# Designing a minibinder for an Elizabethkingia DUF551 protein

The target was a DUF551 domain-containing protein from Elizabethkingia.

Target sequence: MKRLEQLYTEMKSEIPFVVNEELKPYILELAQIYAREVAKASLERAKKELVKSCKDVLPTTYRTGIWDGKNSDVVIAISKSGKYHVAFFNDGFMDGEKFECWYDENEYLIEEEITHWMELDYFKESITNESNITLL

Starting binder sequence: MTERERKIARAAREIAQAQERTQANLGAARRMFDKGRISEETYQLLVRQTLRRYGRSIELILAQLQ

This is the structural model for those sequences.
């Protein structure tokens, strides 16, 4: 958290006119509102960069054993209903036709439509960062 | 119990686990088809993939006994 009192003093020293000190509480309140709005916007932008749409990009898949399909690393898959799954993406290809599926860690097919996903490490960081933002 | 008997018991357990996943995945594919979430063509592809995965799993488990 930046120190609003310090910023107020620095701003006042750079202005060529005298600031009415009776306005100080209102100026600091406005600055706090602005700071919270900037932090919220920064968080929303970060979420958009970390949360990926399946329409735009799917997790990278690897060649897996002798099976025709390829699996991604485990990620956080997000269903249309907003539910989170620990899952991997399978890029399937059989008899000249491609199909694509999501499976949980136990290799069970996920029936819900998966619309978005994020890297597992980013998901863990996102939870931690929300706690830190609250302290601001 | 001999070492070979332990290996066979482990393989049997792994085969049972593969069967359980296979049955669950076939059921899930059928439910998605019945709900209209996937086409008949996609349903048939999922069934074939699921059965191929089961067969490959069995091959790998049995190879560990050799």

All structures and effects described here came from prediction rather than measurement, and real binding may differ.

## The binder's connecting loop and second helix

The first mutant changed arginine 37 to histidine and arginine 52 to lysine. Its predicted affinity was far lower than that of the starting design. Arg37, in the loop between the binder's helices, had hydrogen-bonded to the backbone of target Glu111. Arg52, on helix 2, had rested against target Trp67 and Met94 and formed salt bridges with Asp68 and Asp95. Both replacements were shorter, but the mutant could not be placed reliably on the target, and neither could be singled out.

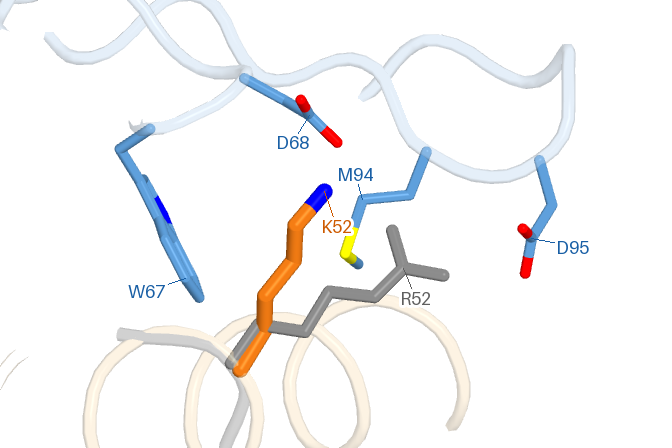
Arginine 52 to lysine, overlaid on the earlier pose near target Trp67, Asp68, Met94 and Asp95, with the old side chain gray, the new one orange and target residues blue. Dashes in these pictures mark polar contacts in a single prediction; the text goes by what most predictions agree on, which may be fewer bonds.

Changing arginine 37 to threonine together with leucine 45 to glutamine was expected to reduce affinity greatly. Leu45, on helix 2, had lain against Met94, Glu97 and Phe99 in the target's strands. A polar amide may have suited this largely greasy patch poorly, but Arg37 was also gone, and no dependable pose emerged to separate the effects.

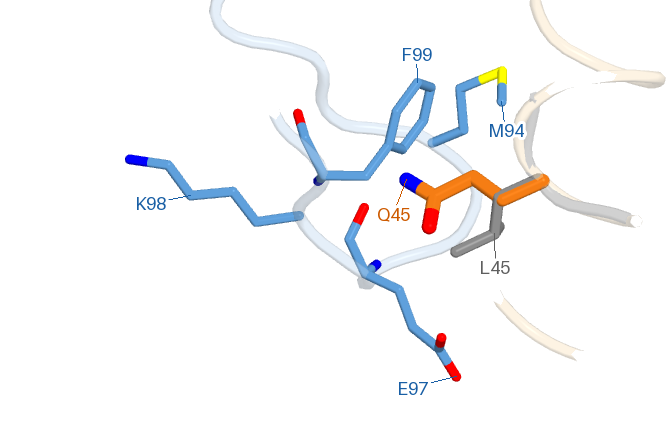
Leucine 45 to glutamine, overlaid on the earlier pose beside target Met94, Glu97 and Phe99.

## Helix 1 and the target loop around Tyr108

With asparagine 25 to glycine alone, predicted affinity fell sharply. Asn25 had hydrogen-bonded to the backbone of target Glu107 and Leu109 while nestling against Tyr108 and Leu109. Glycine has no side chain to do either job and tends to destabilize helices, which may explain why the binding arrangement became uncertain.

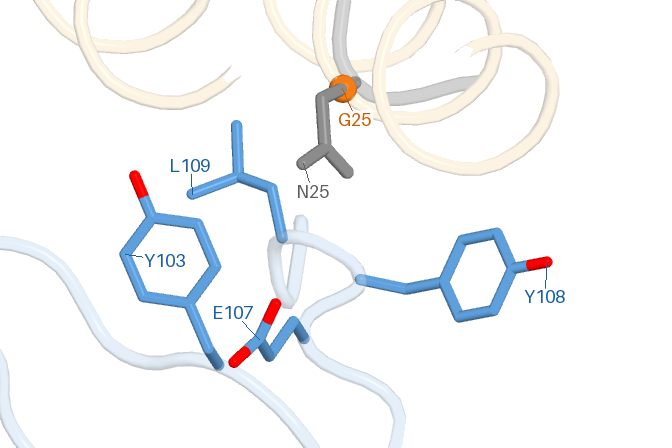
Asparagine 25 to glycine, overlaid on the earlier pose near target Glu107, Tyr108 and Leu109.

The next mutant combined arginine 21 to glutamate with methionine 32 to arginine, and its predicted affinity was much lower. Arg21 had formed a salt bridge with target Glu107 and leaned on Tyr108, while Met32 had touched target Glu111. Reversing the charge at position 21 plausibly turned attraction into repulsion, although the second mutation and the lack of a trustworthy pose left this unproven.

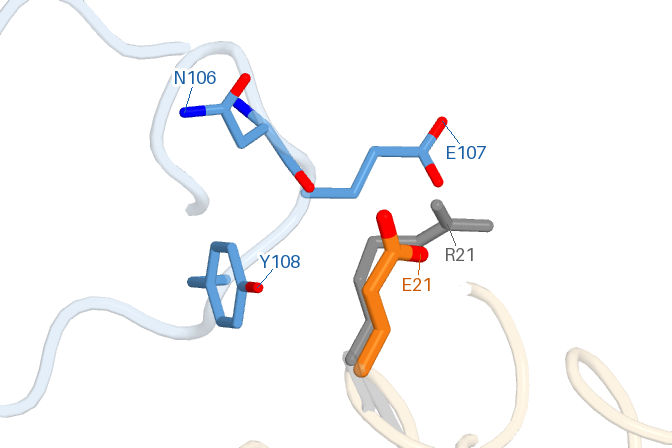
Arginine 21 to glutamate, overlaid on the earlier pose near target Glu107 and Tyr108.

## Acidic residues opposite helix 2

Alanine 16 to proline, paired with glutamate 41 to glutamine, was expected to enhance affinity greatly. Glu41 had held a negative charge close to target Glu97, whereas neutral Gln41 hydrogen-bonded to it. Binder Arg37 also gained contact with target Glu113. Position 16, in helix 1, had no lasting target contact before or after, and proline usually strains a helix. Relief of charge repulsion was therefore the likelier explanation, though neither mutation was tried alone. Both were carried forward in the new running best.

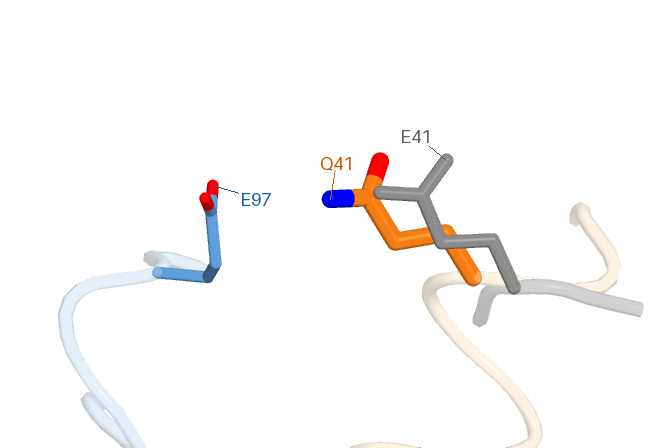
Glutamate 41 to glutamine beside target Glu97.

Predicted affinity dropped far below the running best when a mutant changed arginine 48 to glutamine. Arg48 had lain along target Met94 and formed a salt bridge with Asp95. Gln48 kept no consistent contact, and the binder adopted a different pose, suggesting that the long, positive side chain had helped hold helix 2 in place.

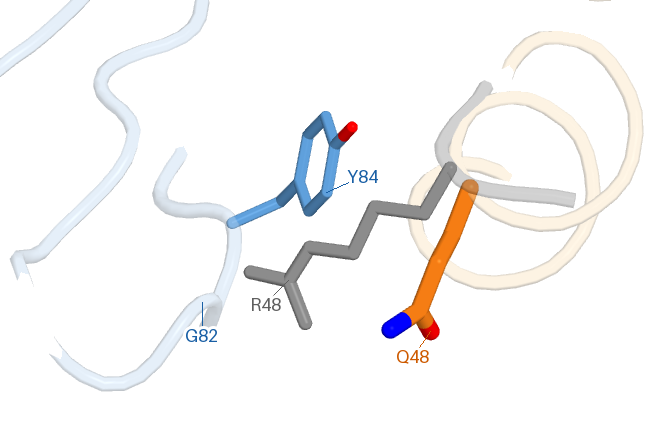
Arginine 48 to glutamine, with the old binder overlaid on the new pose near target Gly82 and Tyr84.

For arginine 53 to histidine, predicted affinity was higher. In the running best, Arg53 had formed a salt bridge with target Asp68, hydrogen-bonded to Asn71 and touched Tyr103. His53 instead settled against target Ile66 and Trp67 and hydrogen-bonded to Glu107. Binder Gln49 also gained contact with target Trp67, and binder Arg56 with Ile66. A compact ring able to hydrogen-bond seemed to fit this hydrophobic stretch of loop well enough to outweigh the lost salt bridge. This mutant became the running best.

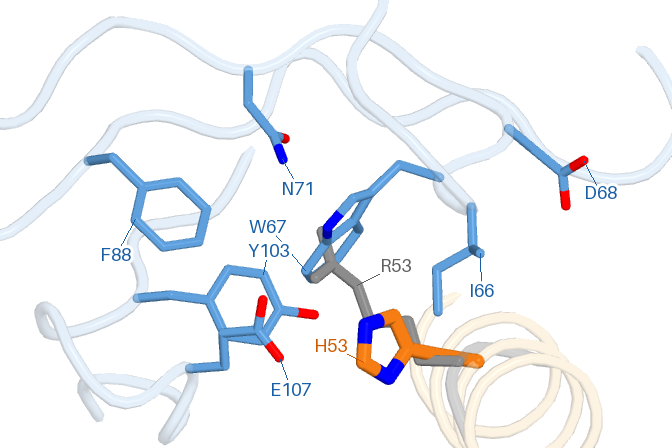
Arginine 53 to histidine among target Ile66, Trp67, Asp68, Asn71, Tyr103 and Glu107.

A mutant carrying arginine 21 to histidine and arginine 48 to glutamate was expected to reduce affinity severely. His21 still touched target Glu107 and Tyr108 and hydrogen-bonded to the backbone of Asn106 and Glu107, but the salt bridge was gone. Glu48 stayed against target Met94 without bridging to Asp95, and binder Leu46 lost contact with target Leu109. Removing positive charges from an acidic surface was a plausible cause, consistent with the earlier mutants at both positions.

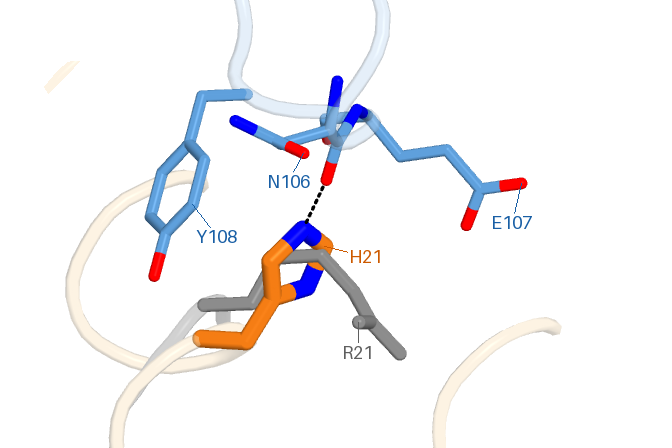
Arginine 21 to histidine near target Asn106, Glu107 and Tyr108.

## The surface around target Met94

Mutating glutamine 49 to methionine lowered predicted affinity. Gln49 had fitted against target Trp67, Met94 and Phe99 while hydrogen-bonding to Asn90 and Tyr103. Met49 retained the Met94 and Phe99 contacts but lost the rest. Despite its greasy neighbors, this position apparently needed a polar tip to satisfy the target's hydrogen-bonding groups.

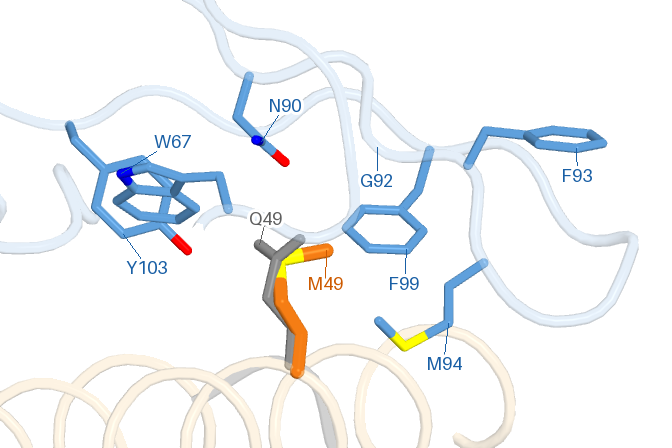
Glutamine 49 to methionine among target Trp67, Asn90, Met94, Phe99 and Tyr103.

Arginine 52 to tyrosine gave a much lower predicted affinity. In the running best, Arg52 had formed a salt bridge with target Asp68 and rested on Met94, whereas Tyr52 merely lay against Asp68. The binder shifted, and its Arg31, Leu46 and Gln49 lost packing against target Glu111, Phe99 and Trp67, respectively. A rigid, neutral ring seemed a poor substitute for arginine's flexible, charged arm.

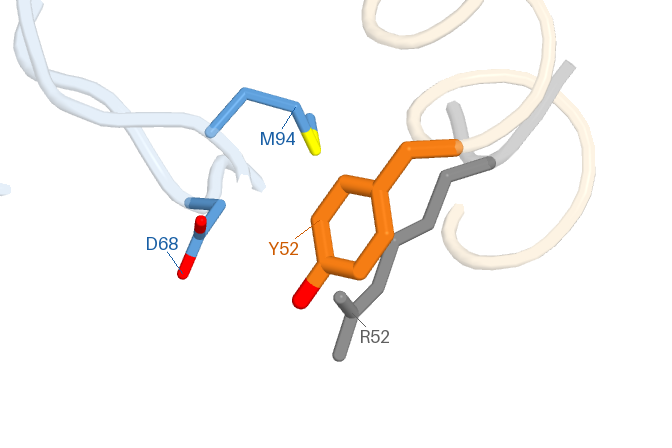
Arginine 52 to tyrosine near target Asp68 and Met94.

Together, methionine 32 to tyrosine and histidine 53 to valine were expected to reduce affinity by a wide margin. Tyr32 kept methionine's contacts with target Leu109 and Glu111 and added packing and a backbone hydrogen bond at Ile110. Val53 still touched target Ile66 and Trp67 but could not hydrogen-bond to Glu107. Binder Thr42 gained contact with target Phe99, while binder Leu46 lost Cys101 and Leu109. The losses may have outweighed the gains, though the cost could not be assigned to either mutation.

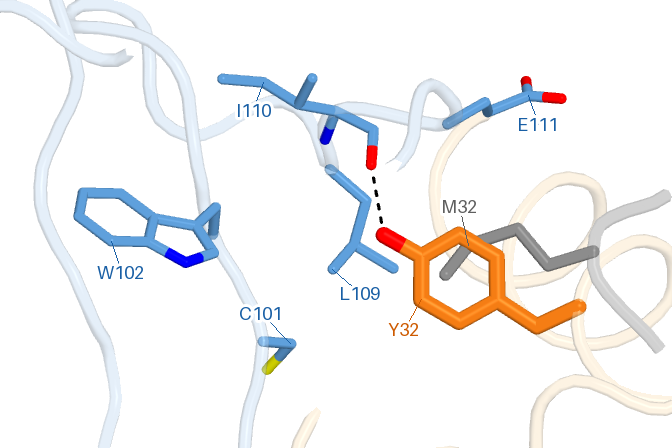
Methionine 32 to tyrosine beside target Leu109, Ile110 and Glu111.

Predicted affinity was also far lower with arginine 52 to isoleucine. The short, branched side chain only grazed target Asp68, giving up the salt bridge and the Met94 contact. As the pose moved, binder Arg48 lost its salt bridge with target Asp95, and binder Arg31 and Leu45 lost packing against Glu111 and Glu97, respectively. Arg52 thus appeared to steady contacts well beyond its own.

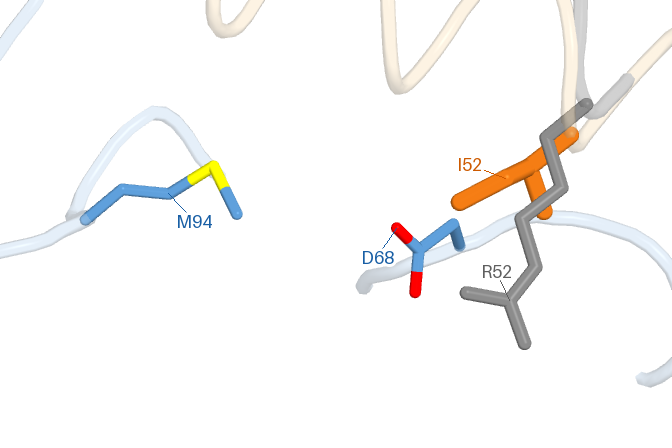
Arginine 52 to isoleucine near target Asp68 and Met94.

## Around target Glu111 and Phe99

The mutant with lysine 35 to alanine and glutamine 44 to valine had a much lower predicted affinity. Lys35, on helix 1, had only brushed target Glu111, and Ala35 made no stable contact. Position 44, on helix 2, had none in either form. The contacts did not explain so large an effect, although weaker electrostatic attraction or valine's low helix propensity could have contributed.

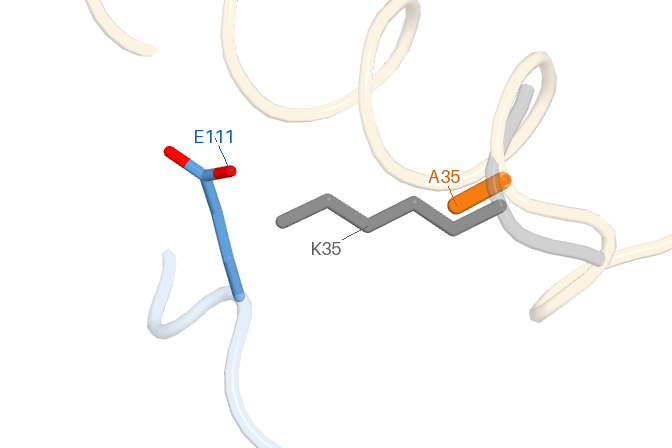
Lysine 35 to alanine near target Glu111.

The conservative mutation leucine 45 to methionine was expected to reduce affinity. Met45 touched the same target residues as Leu45, namely Met94, Glu97 and Phe99, so the contacts offered no clear reason. Leucine's branched, less flexible shape may simply have filled the patch better.

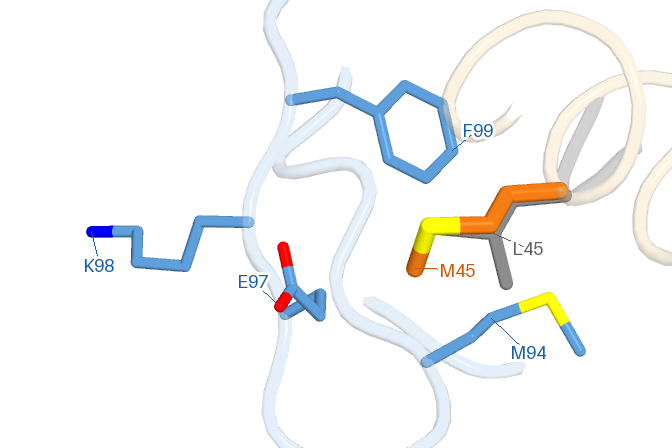
Leucine 45 to methionine beside target Met94, Glu97 and Phe99.

Glutamate 20 to aspartate, combined with arginine 31 to lysine, left predicted affinity lower than that of the running best. Both acids at position 20 just skimmed target Tyr108, and Lys31 preserved arginine's packing and salt bridge with target Glu111. Both charges were conserved, and the contacts did not account for the decline.

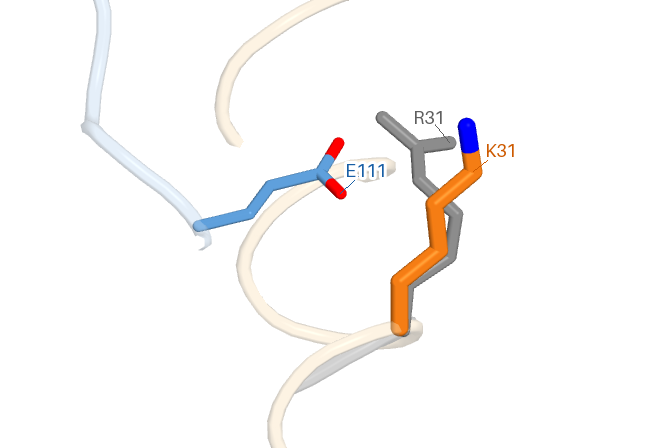
Arginine 31 to lysine beside target Glu111.

Another mutant paired lysine 35 to glutamate with arginine 52 to leucine, and predicted affinity fell steeply. Glu35 lost lysine's faint contact with target Glu111. Leu52 touched target Asp68 but had neither the salt bridge nor the Met94 contact. Binder Gln41 gained packing against target Glu97, while binder Arg31 lost packing against Glu111. The result matched the other replacements of Arg52, though the extra negative charge at position 35 may have shared responsibility.

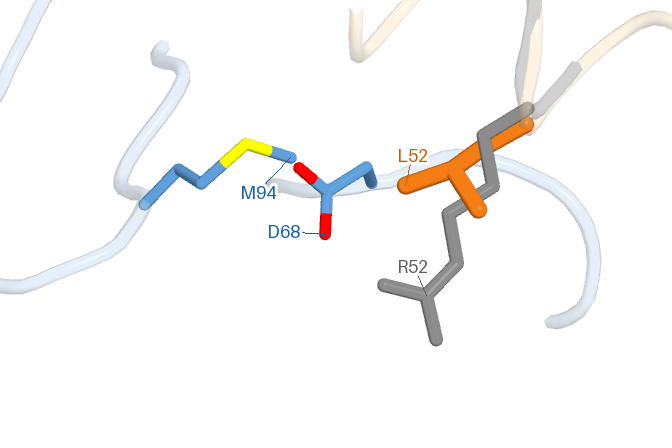
Arginine 52 to leucine near target Asp68 and Met94.

Alanine 29 to tyrosine was expected to reduce affinity greatly. Ala29, on helix 1, had made only glancing contact with target Leu109. The mutant's placement was too uncertain to reveal new contacts, but a bulky ring may have crowded a space that suited a methyl group.

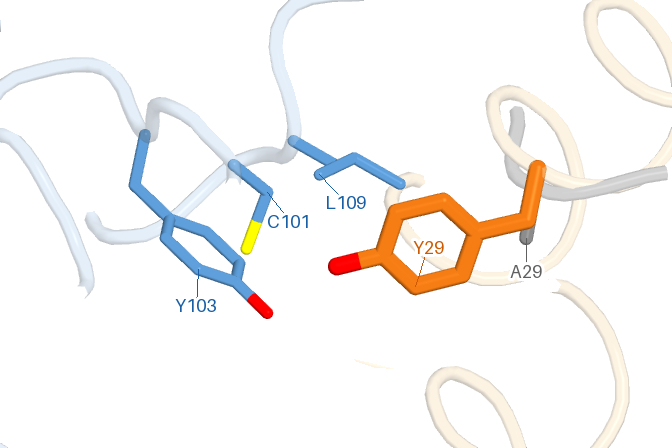
Alanine 29 to tyrosine, overlaid on the earlier pose near target Cys101, Tyr103 and Leu109.

## What the target asked of a binder

The best design overall carried alanine 16 to proline, glutamate 41 to glutamine and arginine 53 to histidine. Its interface was modelled with confidence, and its predicted affinity was far higher than at the start.

Final binder sequence: MTERERKIARAAREIPQAQERTQANLGAARRMFDKGRISEQTYQLLVRQTLRHYGRSIELILAQLQ

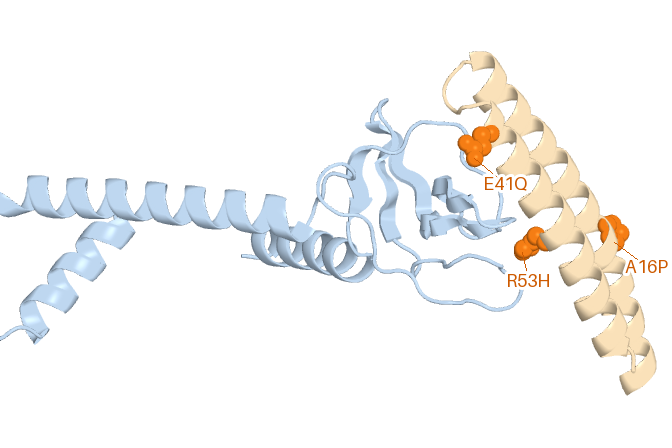
The whole final complex, with the target pale blue, the binder pale orange and side chains that differ from the start shown as orange spheres.

On helix 1, the predictions favored Asn25 for hydrogen bonds to the target's loop backbone, flanked by Arg21 and Arg31 opposite target Glu107 and Glu111, although those arginines were changed only alongside other mutations. Binder Ala24, Ala28 and Met32 completed the contact with target Tyr108, Leu109 and Glu111, and a small residue was preferred at position 29.

On helix 2, binder Leu45 and Leu46 covered the patch around target Phe99, and Gln49 supplied a polar tip for target Asn90 and Tyr103. Binder Arg48 paired with target Asp95, and Arg52 and Arg56 with Asp68. The predictions favored a neutral amide at position 41, facing target Glu97, and histidine at 53, where it could both meet target Ile66 and Trp67 and hydrogen-bond to Glu107.

Overall, the predictions favored snug hydrophobic contacts and well-placed hydrogen bonds, bordered by arginines. They argued against putting acids opposite the target's acids, giving up Arg48 or Arg52, removing the amides at 25 and 49, or adding bulk at 29.